Mutations in a nanobody directed at a DUF1488 protein

The target is a DUF1488 domain-containing protein from Burkholderiales.

Target sequence: MSNPPFFHDASGSVRFSVMVGGHPVAASIRRETLLYRFHTSENADPLETFGLHVEEIDAAVLRRLACGSPAPVMLREYDLAVAS

Starting nanobody, numbered sequentially: QVQLQESGGGLVMTGGSLRLSCAVSGRTFDIYRVAWFRQAPGKEREFVSGMNLNYGFTYSADSVKDRFTISRDKTKNTVYLQMNSLKPEDTAVYYCAAKIRTINISSFEFTEYDYWGQGTQVTVSS

Here is the predicted structure of the unmutated complex.
Amino acid sequence: MSNPPFFHDASGSVRFSVMVGGHPVAASIRRETLLYRFHTSENADPLETFGLHVEEIDAAVLRRLACGSPAPVMLREYDLAVAS
Amino acid sequence: QVQLQESGGGLVMTGGSLRLSCAVSGRTFDIYRVAWFRQAPGKEREFVSGMNLNYGFTYSADSVKDRFTISRDKTKNTVYLQMNSLKPEDTAVYYCAAKIRTINISSFEFTEYDYWGQGTQVTVSS
């Protein structure tokens, strides 16, 4: 059973789970990474920003897993760059 | 495979309410997003409201976000669209669509959805 996404104050990150084949895989994304990628104000709620962009964020986690990254997947700014 | 069946459409007066249902069956664990689209005569199909099934976040077009609410009943595999304060410009065929998760950037355009229902007519009279 996976936990809902939440903001973890000590790490400054949204922690979440990505469902892969019916199984949750742990992941996280720092507030600073959200602000940088999505150009939000410093006052923006990181959980709200996460929720607006969850599909792109999940896709980045899936790409990291496809390349062999172990869980938990800790996303960085370049993980969210537009692939082409 | 995934099958989608809409219901709940009909004729309603301006200011009235309707609740549409989208029953989802088949291999439902693969479904990442469910959304409602609508198409009025002579117009392109447009996004109305959607829900990410992994997290429960919802999204609505600006034109309906204060009047329509998307929700689901996990036990029935059913997604609902509650439409309040209906206007004649809401008249359209409403479609339910489902998307299987991809590793590419997602969009809400109708060309990104894998499965579609047959549609249900909503008519809002003056």

All structures and binding effects described here are computed, not measured.

1. The first mutation, Y55->V, replaces a CDR2 tyrosine that lies against target P5, F16, F50, V54 and D58 and hydrogen-bonds to D58 and the S17 backbone. The variant underperforms the starting design, the initial baseline, in silico. No reliable binding pose emerges, probably because valine lacks both the ring's reach and its hydroxyl.

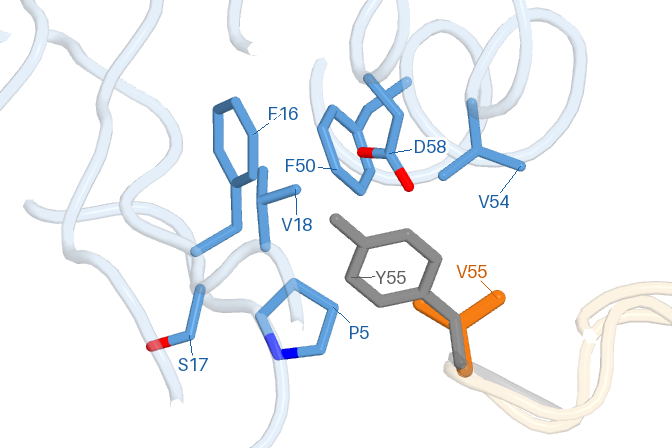
Y55->V overlaid on the baseline pose, with the old side chain gray, the new one orange, and target residues including F16, F50 and D58 blue. Here and below, any dashes link polar atoms that lie close in one sampled model; the text follows the consensus of the predictions, so the two can differ.

2. I105->M alters a CDR3 residue that contacts target V82. This variant scores level with the baseline, which is kept. Methionine rests against target E55 instead, apparently an even trade.

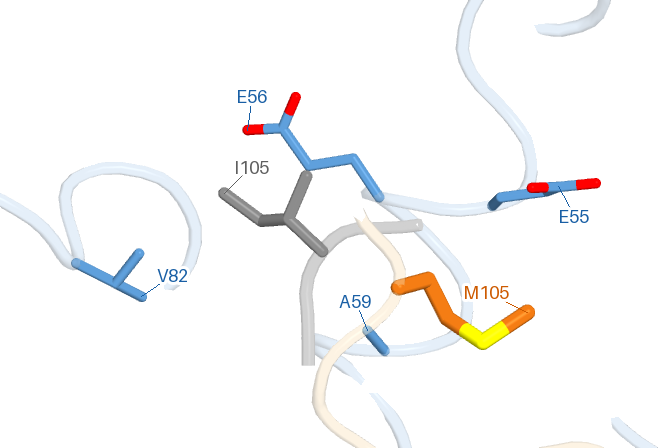
I105->M with target E55, E56, A59 and V82.

3. N52->W and R101->A are made together. In CDR2, N52 touches target V54, while R101 in CDR3 contacts target L62 and hydrogen-bonds to the M19 backbone. The pair is expected to reduce affinity. The pose becomes uncertain, which could reflect crowding by tryptophan, lost packing at 101, or both.

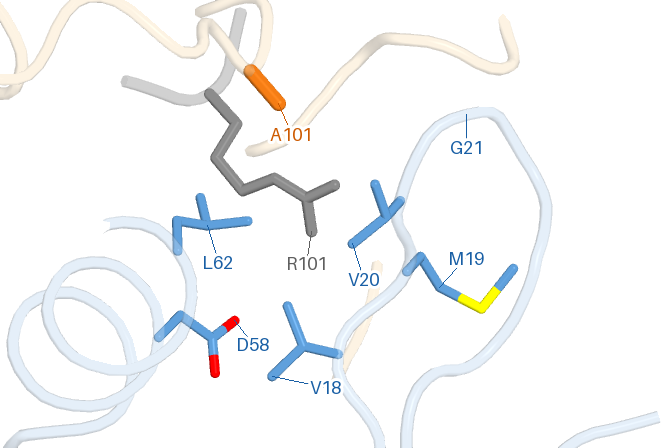
R101->A overlaid on the baseline pose, near target M19 and L62.

4. S106->R lengthens a CDR3 residue that sits against target E55. Predicted affinity is essentially unchanged, and the baseline stays. Despite the nearby acid, arginine finds no lasting partner, although binder F29 gains contact with target G21.

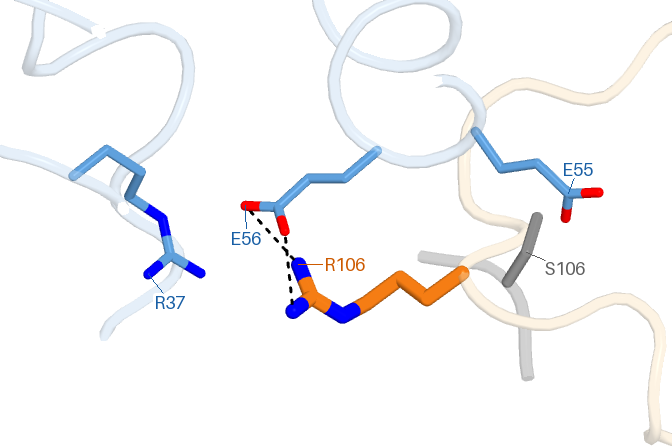
S106->R with target R37, E55 and E56.

5. Y55->G removes the side chain that spans target P5, F16, F50, V54 and D58. The variant scores below the baseline. As with valine, the binder cannot be placed reliably, suggesting that the tyrosine anchors it.

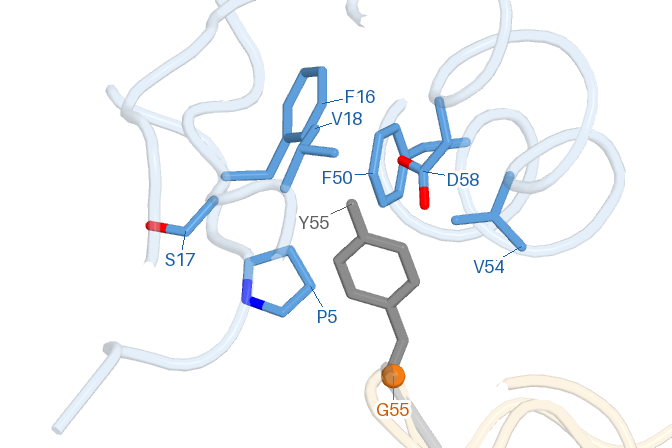
Y55->G overlaid on the baseline pose, among target P5, F16, F50 and D58.

6. Y59->D replaces a CDR2 tyrosine that hydrogen-bonds to the backbone of target G51. In silico, it underperforms. No dependable pose is found, perhaps because aspartate brings negative charge toward a target helix already carrying E55 and D58.

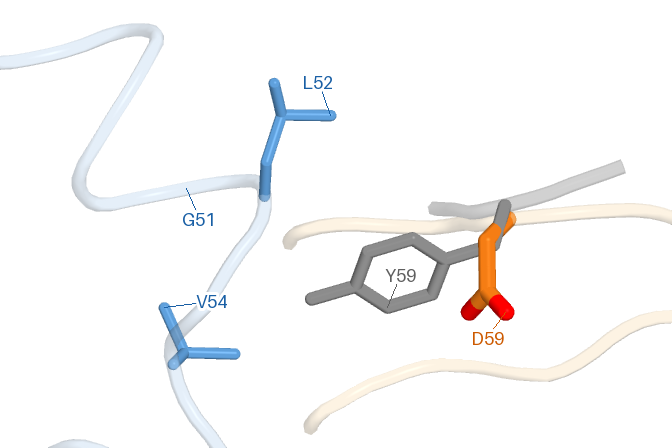
Y59->D with target G51, L52 and V54.

7. T102->M and I105->K change two CDR3 residues, of which T102 grazes target A59 and I105 contacts target V82. Together they are expected to reduce affinity. The modelled complex is too uncertain to interpret, and neither mutation can be singled out.

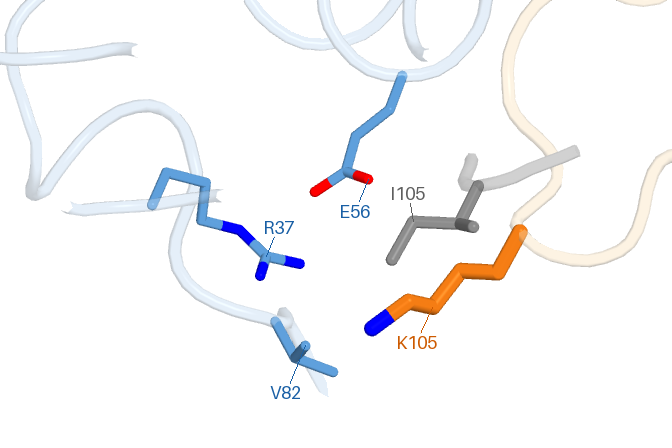
I105->K overlaid on the baseline pose, near target R37, E56 and V82.

8. In CDR1, Y32->H replaces a ring that rests on target E55 and D58 and hydrogen-bonds to D58. The result scores below the baseline. The pose is poorly defined; histidine may be too short to reproduce the hydroxyl's bond.

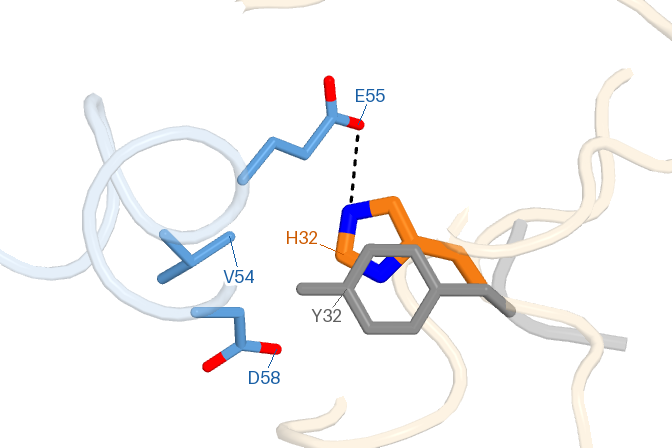
Y32->H with target V54, E55 and D58.

9. R101->Y exchanges the arginine that touches target L62 and bonds to the M19 backbone. This variant outperforms the baseline in silico and replaces it. Tyrosine keeps both interactions and adds packing against V18 and M19, so a ring probably suits this nonpolar patch between strand and helix better than a charged chain. Elsewhere in the binder, N54 gains a hydrogen bond to the target M19 backbone, Y55 loses its bond to S17, and F57 leaves P5 and F50.

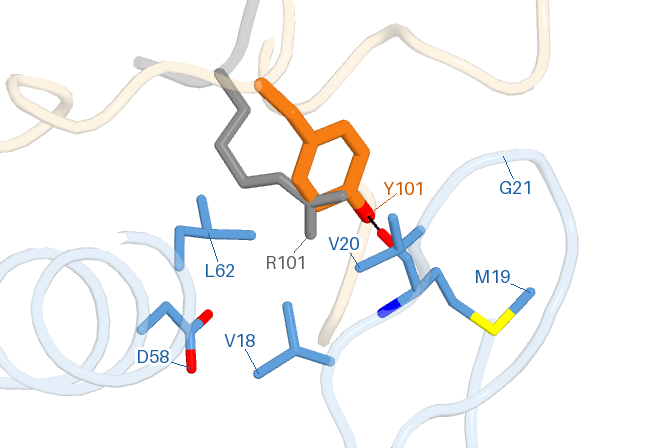
R101->Y with target V18, M19, V20 and L62.

10. I105->L acts on an isoleucine that now lies against target L62. The variant scores about the same as the baseline and is not carried forward. Leucine only brushes L62, suggesting that this contact contributes little.

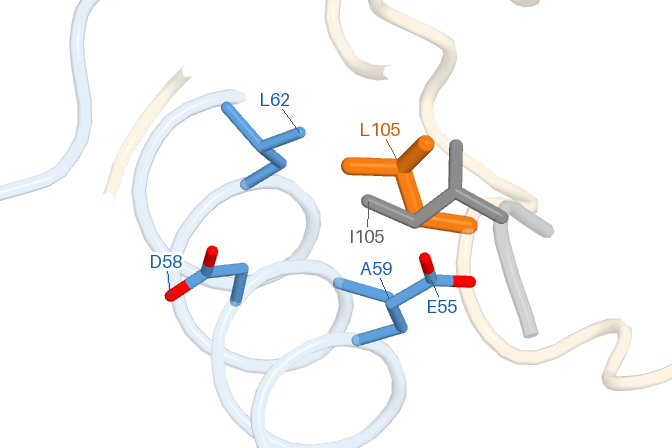
I105->L with target E55, D58, A59 and L62.

11. Y59->R is combined with I105->Y. In the baseline, Y59 only skims target V54, and I105 contacts target L62. The combination is expected to enhance affinity and becomes the baseline. R59 has no persistent partner, whereas Y105 lies along target E55 and E56, and binder I103 gains contact with L62. The new packing is a plausible cause, although this variant does not separate the two mutations.

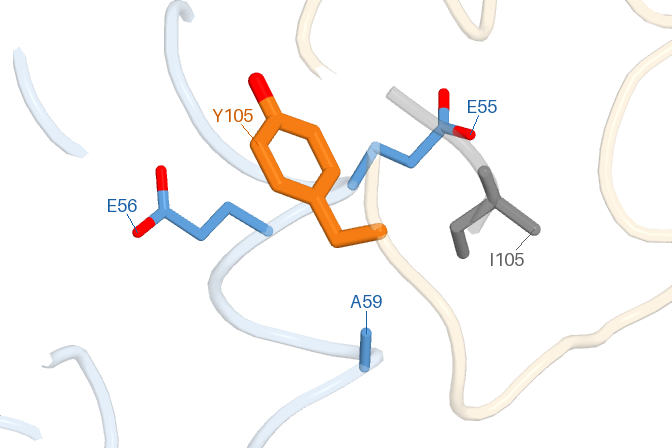
I105->Y with target E55, E56 and A59, the old binder overlaid on the new pose.

12. Y55->H and F108->G are introduced together. Y55 still occupies its site between target P5, F16, F50, V54 and D58, while F108 in CDR3 has no stable target contact. The variant underperforms in silico. Histidine keeps the tyrosine's partners, and G108 comes just within reach of target A66 and C67. The pose shifts: binder F57, I103 and F110 gain target F50, A66 and L62, respectively, but Y101 leaves V18 and M19, and the I103 backbone loses a hydrogen bond to R63. This variant alone cannot show which mutation is responsible.

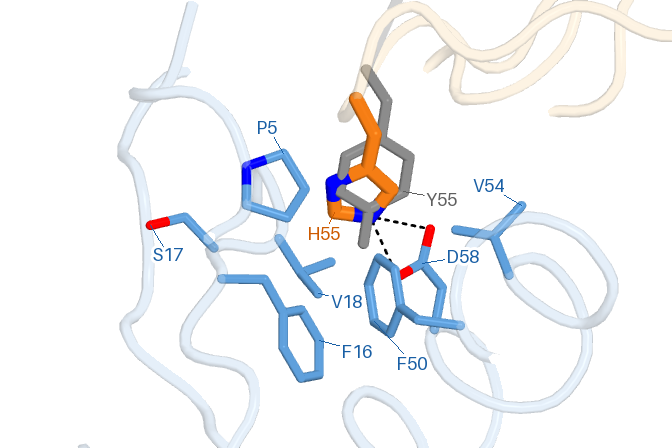
Y55->H with target P5, F16, F50, V54 and D58.

13. Y105->R replaces the ring lying along target E55 and E56. It scores below the baseline. Arginine forms no lasting contact, and binder I103 loses its backbone bond to target R63. Opposite charge alone does not appear to substitute for the ring's packing.

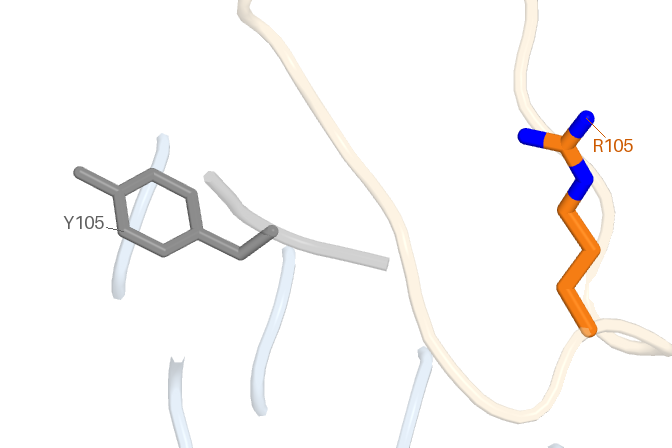
Y105->R, with the old binder overlaid on the new pose and no target residue near enough to draw.

14. Y55->H is now made alone, on the tyrosine that contacts target P5, F16, F50 and V54 and bonds to D58. The variant scores far below the baseline. Histidine retains these interactions and binder F57 gains target F50, so the local contacts do not explain the drop. The smaller, more polar ring may seat the binder less well, since I103 loses its packing and hydrogen bond with target R63, and Y105 loses target E56.

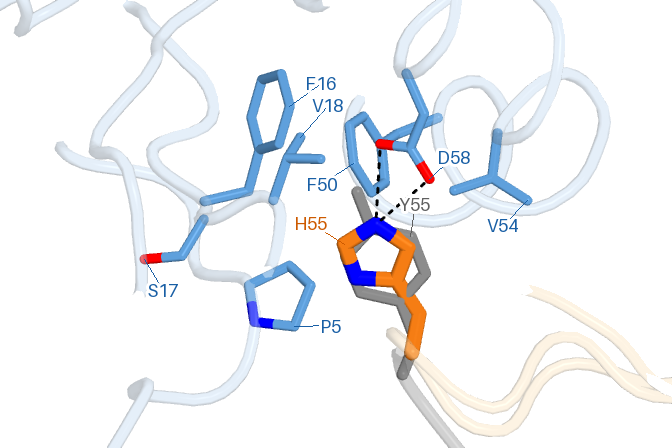
Y55->H with target F16, F50, V54 and D58.

15. Y105->M puts a flexible, nonpolar chain in place of the tyrosine against target E55 and E56. The mutation is expected to reduce affinity. Methionine does not stay in contact with the target, supporting a contribution from the ring in this pose.

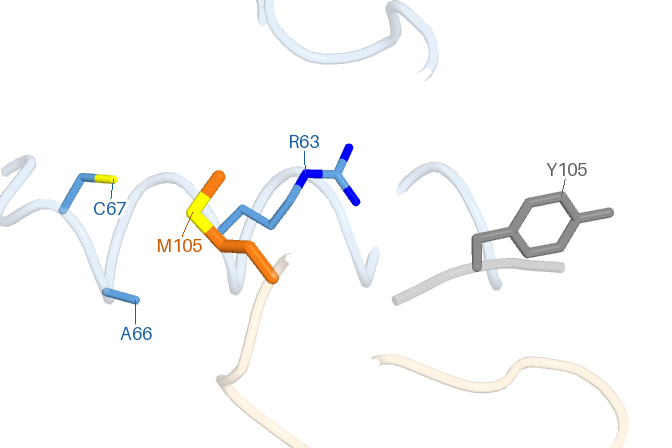
Y105->M with target R63, A66 and C67, the old binder overlaid on the new pose.

16. F108->G, by itself, removes a phenylalanine with no consistent target partner. The variant outperforms the baseline in silico and takes its place. Glycine only grazes target A66 and C67, but the pose shifts, bringing binder K99 against target E55, I103 against A66 and F110 against A59. Y101 gives up its packing with V18 and M19, and I103 its backbone bond to R63. Less bulk or greater flexibility probably lets CDR3 resettle along the helix. With variant 14, this points to histidine as the liability in variant 12.

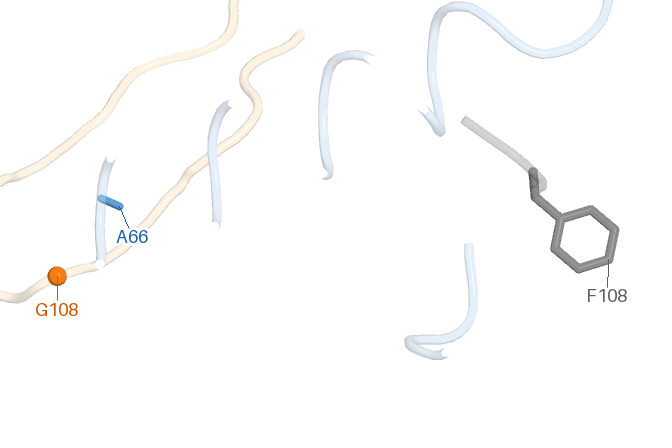
F108->G with target A66, the old binder overlaid on the new pose.

17. R33->A is paired with Y105->M. In CDR1, R33 forms a salt bridge with target E55, while Y105 now only lightly touches target V20, L65 and A66. The variant scores below the baseline. A33 loses contact, and M105 merely brushes A66. Binder K99 takes up a salt bridge with E55 and Y101 regains V18 and M19, but N54 loses its bond to M19, F57 leaves P5, and I103 leaves A66. Losing the arginine may matter, but methionine at 105 also underperforms in variant 15, so the cause is unresolved.

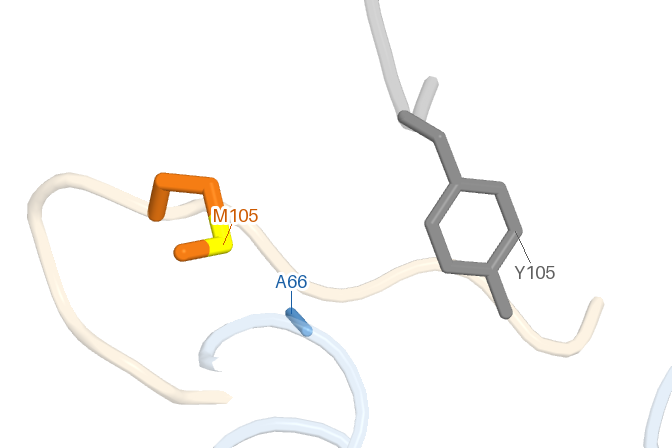
Y105->M with target A66, the old binder overlaid on the new pose.

The best design is variant 16, which carries Y59->R, R101->Y, I105->Y and F108->G. It scores far above the starting design, and its interface is predicted with moderate confidence.

Final sequence: QVQLQESGGGLVMTGGSLRLSCAVSGRTFDIYRVAWFRQAPGKEREFVSGMNLNYGFTRSADSVKDRFTISRDKTKNTVYLQMNSLKPEDTAVYYCAAKIYTINYSSGEFTEYDYWGQGTQVTVSS

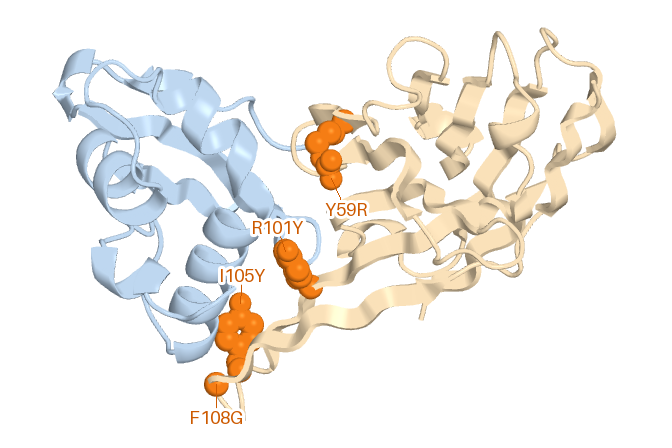
The final complex, with the target pale blue, the binder pale orange and the mutated side chains as orange spheres.

Against this target, the predictions favor tyrosine at binder position 55, bridging target P5, F16, F50 and V54 while hydrogen-bonding to D58. They also favor tyrosine at 32, which shares D58. In the final model, binder R33 supplies a positive partner for target E55, N54 bonds to the strand backbone at S17 and M19, and F57 covers P5, G51 and V54. In CDR3, large hydrophobic or aromatic side chains at 101, 103 and 110 gather around target L62, aided by glycine at 108, apparently through a change in pose. Tyrosine is preferred to arginine or methionine at 105, although that comparison is isolated only before the shift.

The predictions argue against smaller residues at 55, histidine at 32 and aspartate at 59. They give no support to adding arginine at 105 or 106 simply because target acids lie nearby.